# Interface replacements in an antibody Fv against an M15 family metallopeptidase

The target was an M15 family metallopeptidase from Oceanospirillales.

Target sequence: MPYMFAGRSLLRMQGVHPILTQCATEALERSHYDMTIPWMGGCRTPEQQKEIFDRGASKADGVEKISNHQTGMALDIEPVGYNAKEPDRKYLASARNHFAQQMFNAFADMKARGNVPAGMSLHWGGLWGSTGWDKPHWELREQ

Starting Fv, with heavy (H:) and light (L:) chains each numbered sequentially: VH: EVQLQESGAELMKPGASVKISCKATGYTYSEYDDEWIKQRPGHSLEWIGEIDLDYGEEYYNEKVKGKVTFTADASSNTAYMQLSSLTSEDSAVYYCARKYGSNIYWGQGTTLTVSS VL: DIELTQSPATLSVTPGDSVSLSCRASQSVDFLLHWYQQKSHESPRLLIKYANRSASGIPSRFSGSGSGTDFTLSINSVETEDFGVYFCQQVVGVPRTFGGGTKLDIK

Computed backbone of the complex, before any changes:
Amino acid sequence: MPYMFAGRSLLRMQGVHPILTQCATEALERSHYDMTIPWMGGCRTPEQQKEIFDRGASKADGVEKISNHQTGMALDIEPVGYNAKEPDRKYLASARNHFAQQMFNAFADMKARGNVPAGMSLHWGGLWGSTGWDKPHWELREQ
Amino acid sequence: EVQLQESGAELMKPGASVKISCKATGYTYSEYDDEWIKQRPGHSLEWIGEIDLDYGEEYYNEKVKGKVTFTADASSNTAYMQLSSLTSEDSAVYYCARKYGSNIYWGQGTTLTVSS
Amino acid sequence: DIELTQSPATLSVTPGDSVSLSCRASQSVDFLLHWYQQKSHESPRLLIKYANRSASGIPSRFSGSGSGTDFTLSINSVETEDFGVYFCQQVVGVPRTFGGGTKLDIK
């Protein structure tokens, strides 16, 4: 059965680039795992970004260094249950990797339909560095 | 298997307050995102707002600000909506709704009648 | 607020007819629009999500199309169980808003 984002996730996607939100919703419809947009996972105000910077969760302070979340070019996506007290690491890894496959497949299909501007590309933080240090993070980049 | 059970019909006097509950059964915690919708006879559906049971984020339609308060008890999977300073304009059926998996589940509706 | 205008207000048909119901948004809602069916004395039922995707358990005679500001719910070969009121809902803005509804009546 195809999954859908909850109302709270749709609220958190306000201001996020339509191509990124469309890709995420199409990917979730194909996914074997239910997914959610975590708190502050969508578009952020400068105040919200400063709060995350002050906690040490980002290197962008929201003013001098702008996060891609502030421009609507980024979106965090997590498996349902990611924030459990005792998270199931195998479940989380499986869900994240499976969902990433659906994200790239959906993006490719959107490109084939002509829905993606030339030079725009999709990037996943789970492929960053040797460990994939930002596994929830998705972003669009323009060449 | 997922069911949303709302509290029963209410007959209230103007100026009173009422608290409507919405209890979910058939699933466990994950994302309890409870929405509330008003339907007056002869009117369309009106989104009242929603509450995120995890982080306590509350979103209200500006038109109901000051009249409506959301609360929740995550341990019992129950969301609450309180309406204050009731008038005849508050007479309506009130629904709760929640997404789970591939579907949106709706409560059976709570009929509120405010009469002088 | 984003206004949704549904037309027609009432549509009278004979079972077996095919119909189209319109929903127009006052500003773009991209693809983030749902369709609901409400039968007399019942709660709304999700029919179509994200403009063109069937909800779980919905008969294939229901389909949705459109994006941006213009949306259509199509019912191919209406059955007697389909009579009721149909609402569109946008899920982009705060507040969420519904259209005024289209009543599907037996002719």

All structures and changes in binding described here were predicted by computation, not observed in experiments.

## Round 1: H:K99N + L:K49Y + L:Y50I

The combination H:K99N + L:K49Y + L:Y50I was expected to reduce affinity relative to the starting design. It removed positive charges from CDR-H3 and the light-chain framework, and exchanged an aromatic ring in CDR-L2 for a branched aliphatic side chain. Neither design could be placed reliably on the target, so contacts could not explain the difference. The starting sequence was kept.

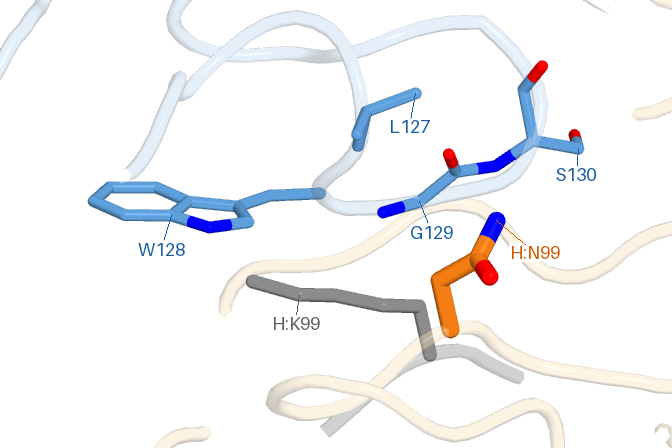
The H:K99N site near target Leu127, Trp128, Gly129 and Ser130, with the old binder laid onto the new pose, the old side chain gray, the new one orange and target residues blue. Only one of the repeated predictions is pictured each time, with dashes for its possible hydrogen bonds; the text counts only contacts that most of the models share.

## Round 2: H:S102G + H:N103L + H:I104V

Changing CDR-H3 with H:S102G + H:N103L + H:I104V was also expected to reduce affinity. The loop lost a hydroxyl and an amide, gained a flexible glycine and a hydrophobic leucine, and had its isoleucine shortened to valine. The binding geometry remained uncertain, leaving no structural explanation, and the replacements were dropped.

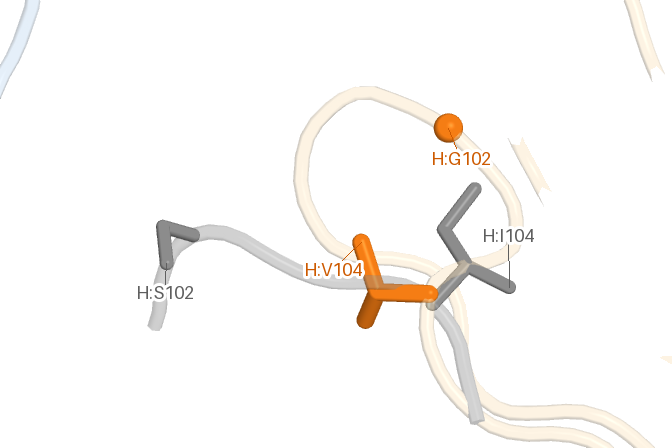
H:S102G and H:I104V, with the old binder laid onto the new pose and no target residue near enough to draw.

## Round 3: H:D52E + H:G101N + L:F31Y

Together, H:D52E + H:G101N + L:F31Y were expected to enhance affinity greatly, giving a new best design so far. Unlike its parent, this Fv had a well-defined position on the target.

In CDR-H2, H:Glu52 lay against target Arg8 and formed salt bridges with both Arg8 and Arg12. Glutamate reaches one methylene farther than aspartate, which may have brought the charge within range. In CDR-H3, H:Asn101 rested against target Tyr3, and its backbone hydrogen-bonded to that of target Met4. Glycine can make the same bond, so any benefit from asparagine might have come from packing or a less flexible loop.

In CDR-L1, L:Tyr31 packed against target Thr21, Gln22 and Thr25, hydrogen-bonding to the backbone of Thr21 and Gln22 and to the threonine side chains. Its hydroxyl, absent from phenylalanine, plausibly suited this polar helix surface. Because the replacements arrived together, none could take sole credit.

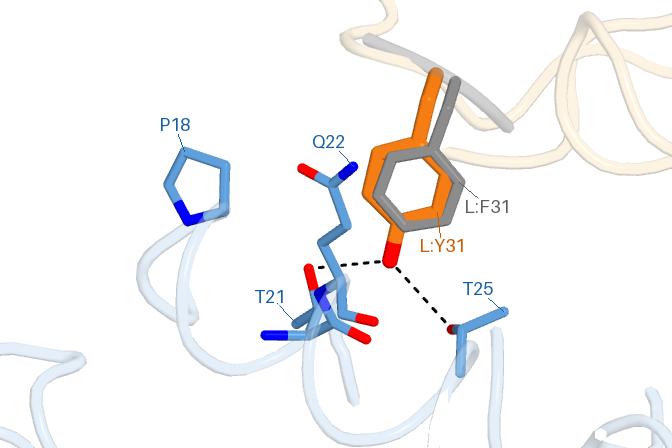
L:F31Y beside target Pro18, Thr21, Gln22 and Thr25.

## Round 4: H:Y55F

On its own, H:Y55F was expected to leave affinity about the same. In CDR-H2, H:Tyr55 had hydrogen-bonded to target Asn83, whereas phenylalanine simply leaned against that residue. The bond apparently offered little net benefit, as often happens where water can satisfy the same groups. The round 3 design was retained.

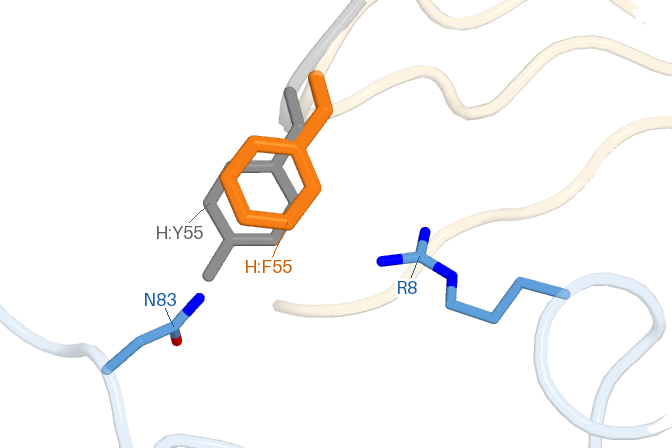
H:Y55F with target Arg8 and Asn83.

## Round 5: H:Y55F + L:V92N + L:V94T

The set H:Y55F + L:V92N + L:V94T was expected to enhance affinity, and all three replacements were carried forward. In CDR-L3, L:Val94 had only grazed target Leu11 and Gln14. Threonine, similar in shape but bearing a hydroxyl, hydrogen-bonded to Gln14. L:Asn92 made only marginal contact with Gln14, like the valine before it. H:Phe55 gave up the hydrogen bond to target Asn83 and just brushed that residue and Arg8.

Elsewhere, packing was lost between H:Glu31 and target Ala6, and between L:Arg96 and target Leu11. Since H:Y55F alone had been neutral, the new bond to Gln14 was a plausible source of the gain, although L:V94T was never tested separately.

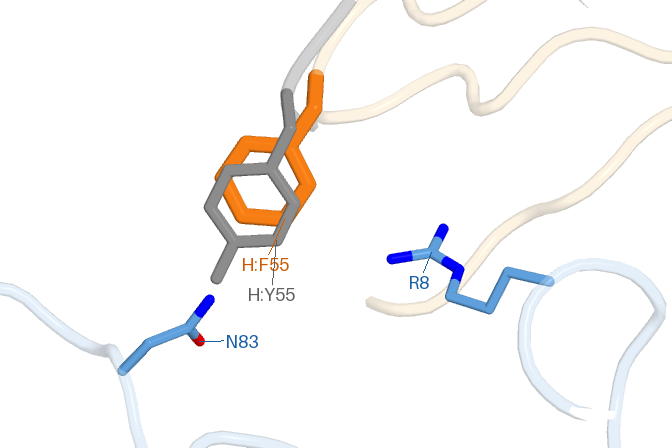
The H:Y55F site in this combination, near target Arg8 and Asn83.

## Round 6: H:E57D

Little change in affinity was expected from H:E57D. This CDR-H2 replacement kept the negative charge on a shorter side chain, and neither residue made a lasting contact with the target. Reach presumably mattered little without a partner, and H:Glu57 stayed.

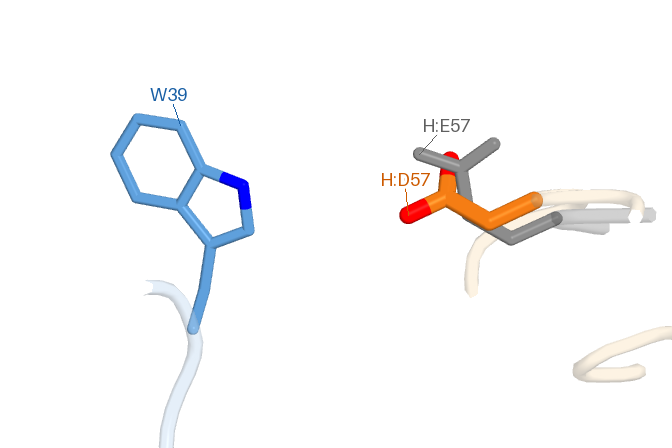
H:E57D with target Trp39.

## Round 7: H:Y32L

The CDR-H1 replacement H:Y32L was likewise expected to leave affinity essentially unchanged. Tyrosine and leucine each made only glancing contact with target Arg8, suggesting that the ring and its hydroxyl contributed little there. The round 5 design remained the best design so far.

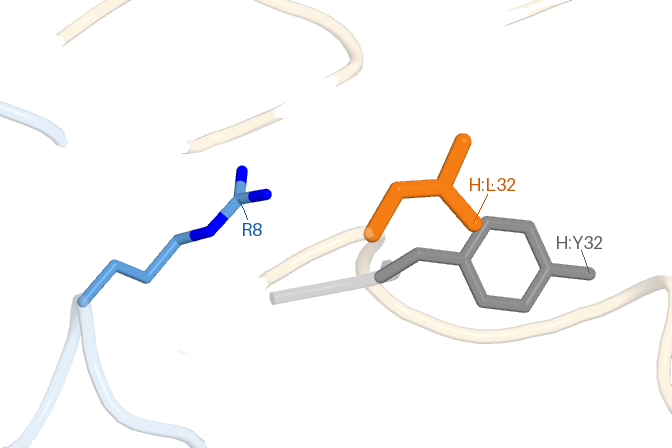
H:Y32L next to target Arg8.

## Round 8: L:D30L + L:T94L + L:R96F

Introducing L:D30L + L:T94L + L:R96F was expected to reduce affinity sharply, and the set was discarded. Beforehand, L:Asp30 had rested against target Pro18, L:Thr94 had hydrogen-bonded to target Gln14, and L:Arg96 had hydrogen-bonded to the backbone of target Gly7. Afterwards, the Fv had no dependable placement. Leucine and phenylalanine side chains cannot form those bonds, so stripping polar groups from CDR-L3 was a likely cause, though the CDR-L1 change may also have contributed.

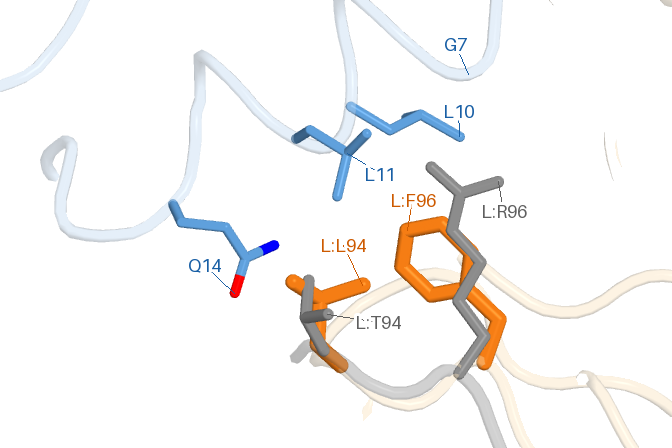
L:R96F and L:T94L with target Gly7, Leu10, Leu11 and Gln14.

## Round 9: H:E52L + L:T94F + L:R96T

A large reduction in affinity was expected from H:E52L + L:T94F + L:R96T, so none was kept. Leucine removed the charge through which H:Glu52 had paired with target Arg8 and Arg12. Phenylalanine put a bulky ring where L:Thr94 had bonded to target Gln14, and threonine was probably too short to reach the target Gly7 backbone as L:Arg96 had. The new complex was too uncertain to interpret, and any of these losses could have mattered.

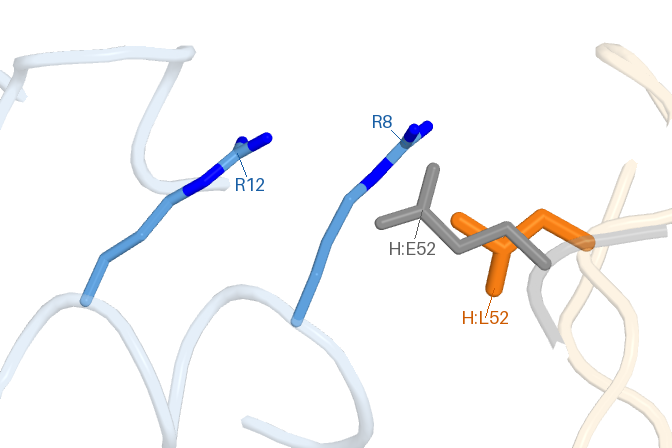
H:E52L near target Arg8 and Arg12.

## Round 10: H:D54T + H:S102E + L:G93P

The replacements H:D54T + H:S102E + L:G93P were expected to reduce affinity greatly and were rejected. H:Asp54 had formed a salt bridge with target Arg8, H:Ser102 had nestled against target Pro2 and Tyr3, and L:Gly93 had scarcely reached target Gln14. No clear binding arrangement emerged for the variant. Possible causes included the lost charge beside Arg8, a large charged glutamate where serine had fitted, and proline's restriction of the CDR-L3 backbone.

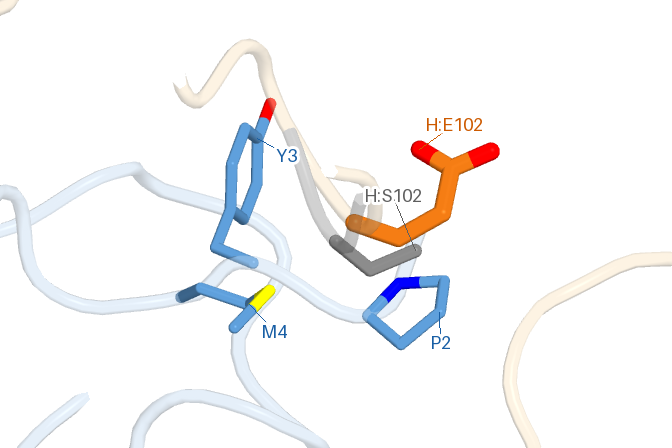
H:S102E beside target Pro2, Tyr3 and Met4.

## Round 11: L:Y31F + L:K49Y + L:N92G

With L:Y31F + L:K49Y + L:N92G, affinity was expected to be much reduced, and the round 5 design again stood. L:Tyr31 lost the hydroxyl that had allowed hydrogen bonding around target Thr21 and Gln22. The framework residue L:Lys49 had lain against target Met4 and formed a salt bridge with target Glu29, a pairing tyrosine cannot reproduce. L:Asn92 had only skimmed target Gln14. The first two replacements therefore seemed likelier causes, but the variant could not be positioned reliably enough to inspect.

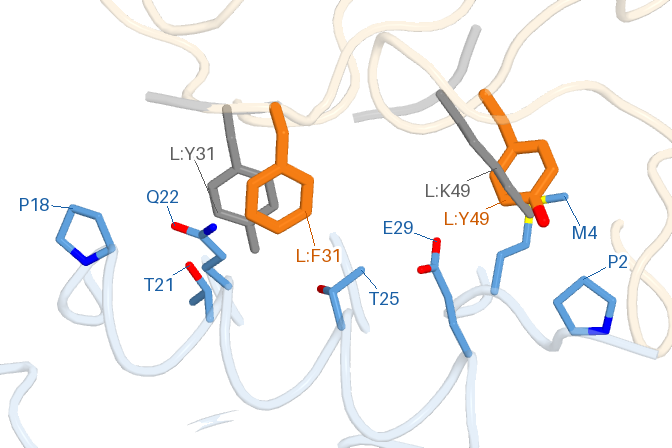
L:Y31F and L:K49Y with target residues including Met4, Thr21, Gln22, Thr25 and Glu29.

## Round 12: L:G93K

The single replacement L:G93K was expected to enhance affinity, and it became part of the best design so far. Lysine, like glycine, made only faint contact with target Gln14, so its own contacts did not explain the gain. Elsewhere, however, the backbone of L:Thr94 gained a hydrogen bond to Gln14, and H:Glu50 gained one to the backbone of target Arg8. The effect may have been indirect: lysine is less flexible than glycine without being as constrained as proline, and could have settled CDR-L3 into a better fit.

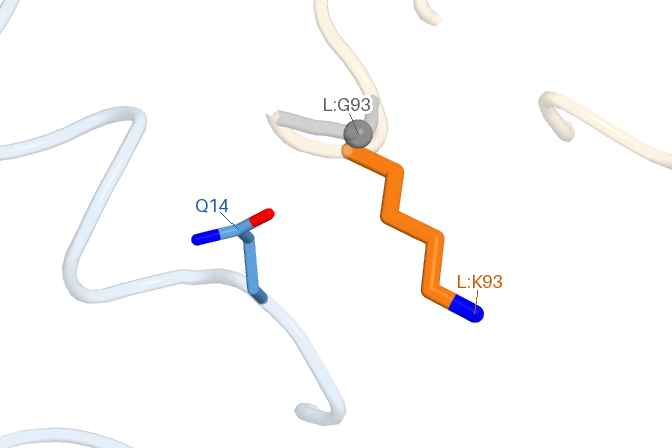
L:G93K next to target Gln14.

## Round 13: H:N101G + L:Y31F + L:R53K

Compared with the round 12 design, H:N101G + L:Y31F + L:R53K was expected to reduce affinity steeply, and it was not adopted. The first two replacements reversed changes from round 3, removing the asparagine that had rested on target Tyr3 and the hydroxyl directed at target Thr21, Gln22 and Thr25. In CDR-L2, L:Arg53 had packed against and formed salt bridges with target Glu26 and Glu29. Lysine kept the charge but lacked the broad guanidinium group that may have helped span them. The Fv's placement became uncertain, and the individual effects could not be separated.

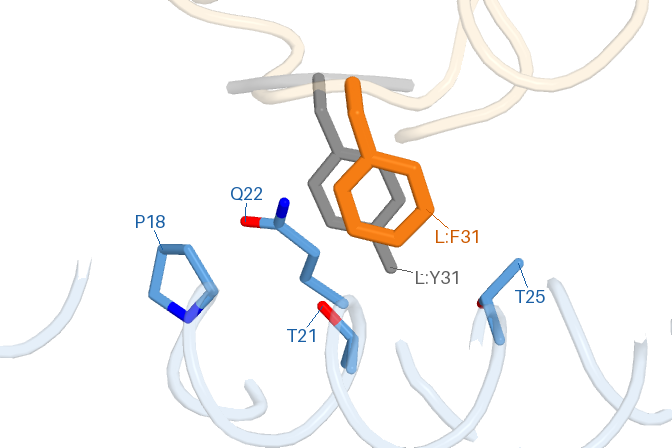
L:Y31F alongside target Pro18, Thr21, Gln22 and Thr25.

## Round 14: H:E31K + H:N101S + H:S102G

Combining H:E31K + H:N101S + H:S102G was expected to reduce affinity by a wide margin, and the set was dropped. In CDR-H1, H:Glu31 had packed against target Arg8, Thr36 and Val80, with a salt bridge to Arg8 and a hydrogen bond to Thr36. Lysine there would probably repel the arginine. Shrinking H:Asn101 and H:Ser102 may also have weakened packing against target Pro2 and Tyr3 and loosened the backbone bond to Met4. Without a trustworthy structure of the variant, these remained inferences.

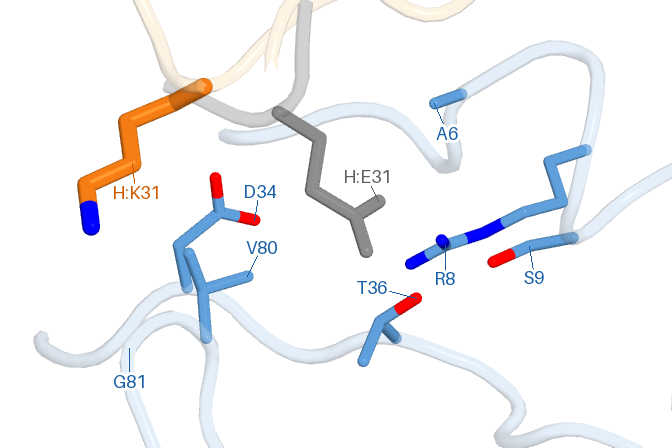
H:E31K among target residues including Arg8, Asp34, Thr36 and Val80.

## The resulting design

The best design overall came from round 12. It carried H:D52E + H:Y55F + H:G101N + L:F31Y + L:V92N + L:G93K + L:V94T, which together were expected to enhance affinity greatly over the start, and its interface was predicted with confidence.

Final sequence: VH: EVQLQESGAELMKPGASVKISCKATGYTYSEYDDEWIKQRPGHSLEWIGEIELDFGEEYYNEKVKGKVTFTADASSNTAYMQLSSLTSEDSAVYYCARKYNSNIYWGQGTTLTVSS VL: DIELTQSPATLSVTPGDSVSLSCRASQSVDYLLHWYQQKSHESPRLLIKYANRSASGIPSRFSGSGSGTDFTLSINSVETEDFGVYFCQQVNKTPRTFGGGTKLDIK

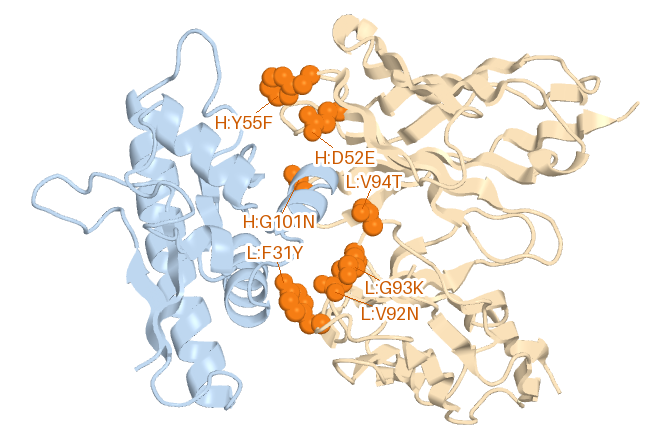
The whole final complex, with the target pale blue, the binder pale orange and side chains that differ from the start as orange spheres.

## What this target wanted from a binder

The predictions favored acidic side chains around target Arg8, supplied by H:Glu31, H:Asp33, H:Asp54 and H:Glu52, the last also reaching target Arg12. Opposite target Glu26 and Glu29 they favored basic ones, namely L:Arg53 and, at Glu29, L:Lys49. H:Lys99 similarly paired with target Asp34.

The favored designs also placed hydrogen-bonding groups against polar partners: L:Tyr31 along target Thr21, Gln22 and Thr25, L:Thr94 at target Gln14, and L:Arg96 at the target Gly7 backbone. The compact, neutral H:Asn101 and H:Ser102 fitted against target Pro2 to Met4, while H:Ile104 and L:Tyr50 helped cover Met4. H:Tyr59 and L:Val91 met target Leu11 and Leu10, respectively. At light-chain position 93, lysine was preferred to glycine, and heavy-chain positions 32, 55 and 57 tolerated the replacements tried.

The predictions disfavored combinations that removed or reversed the complementary charges, deleted the L:Tyr31 hydroxyl, trimmed the CDR-H3 contact residues, or put proline or large hydrophobic side chains into CDR-L3. Because those changes came in groups, the evidence supported preserving the charged and hydrogen-bonded network as a whole more firmly than any single member of it.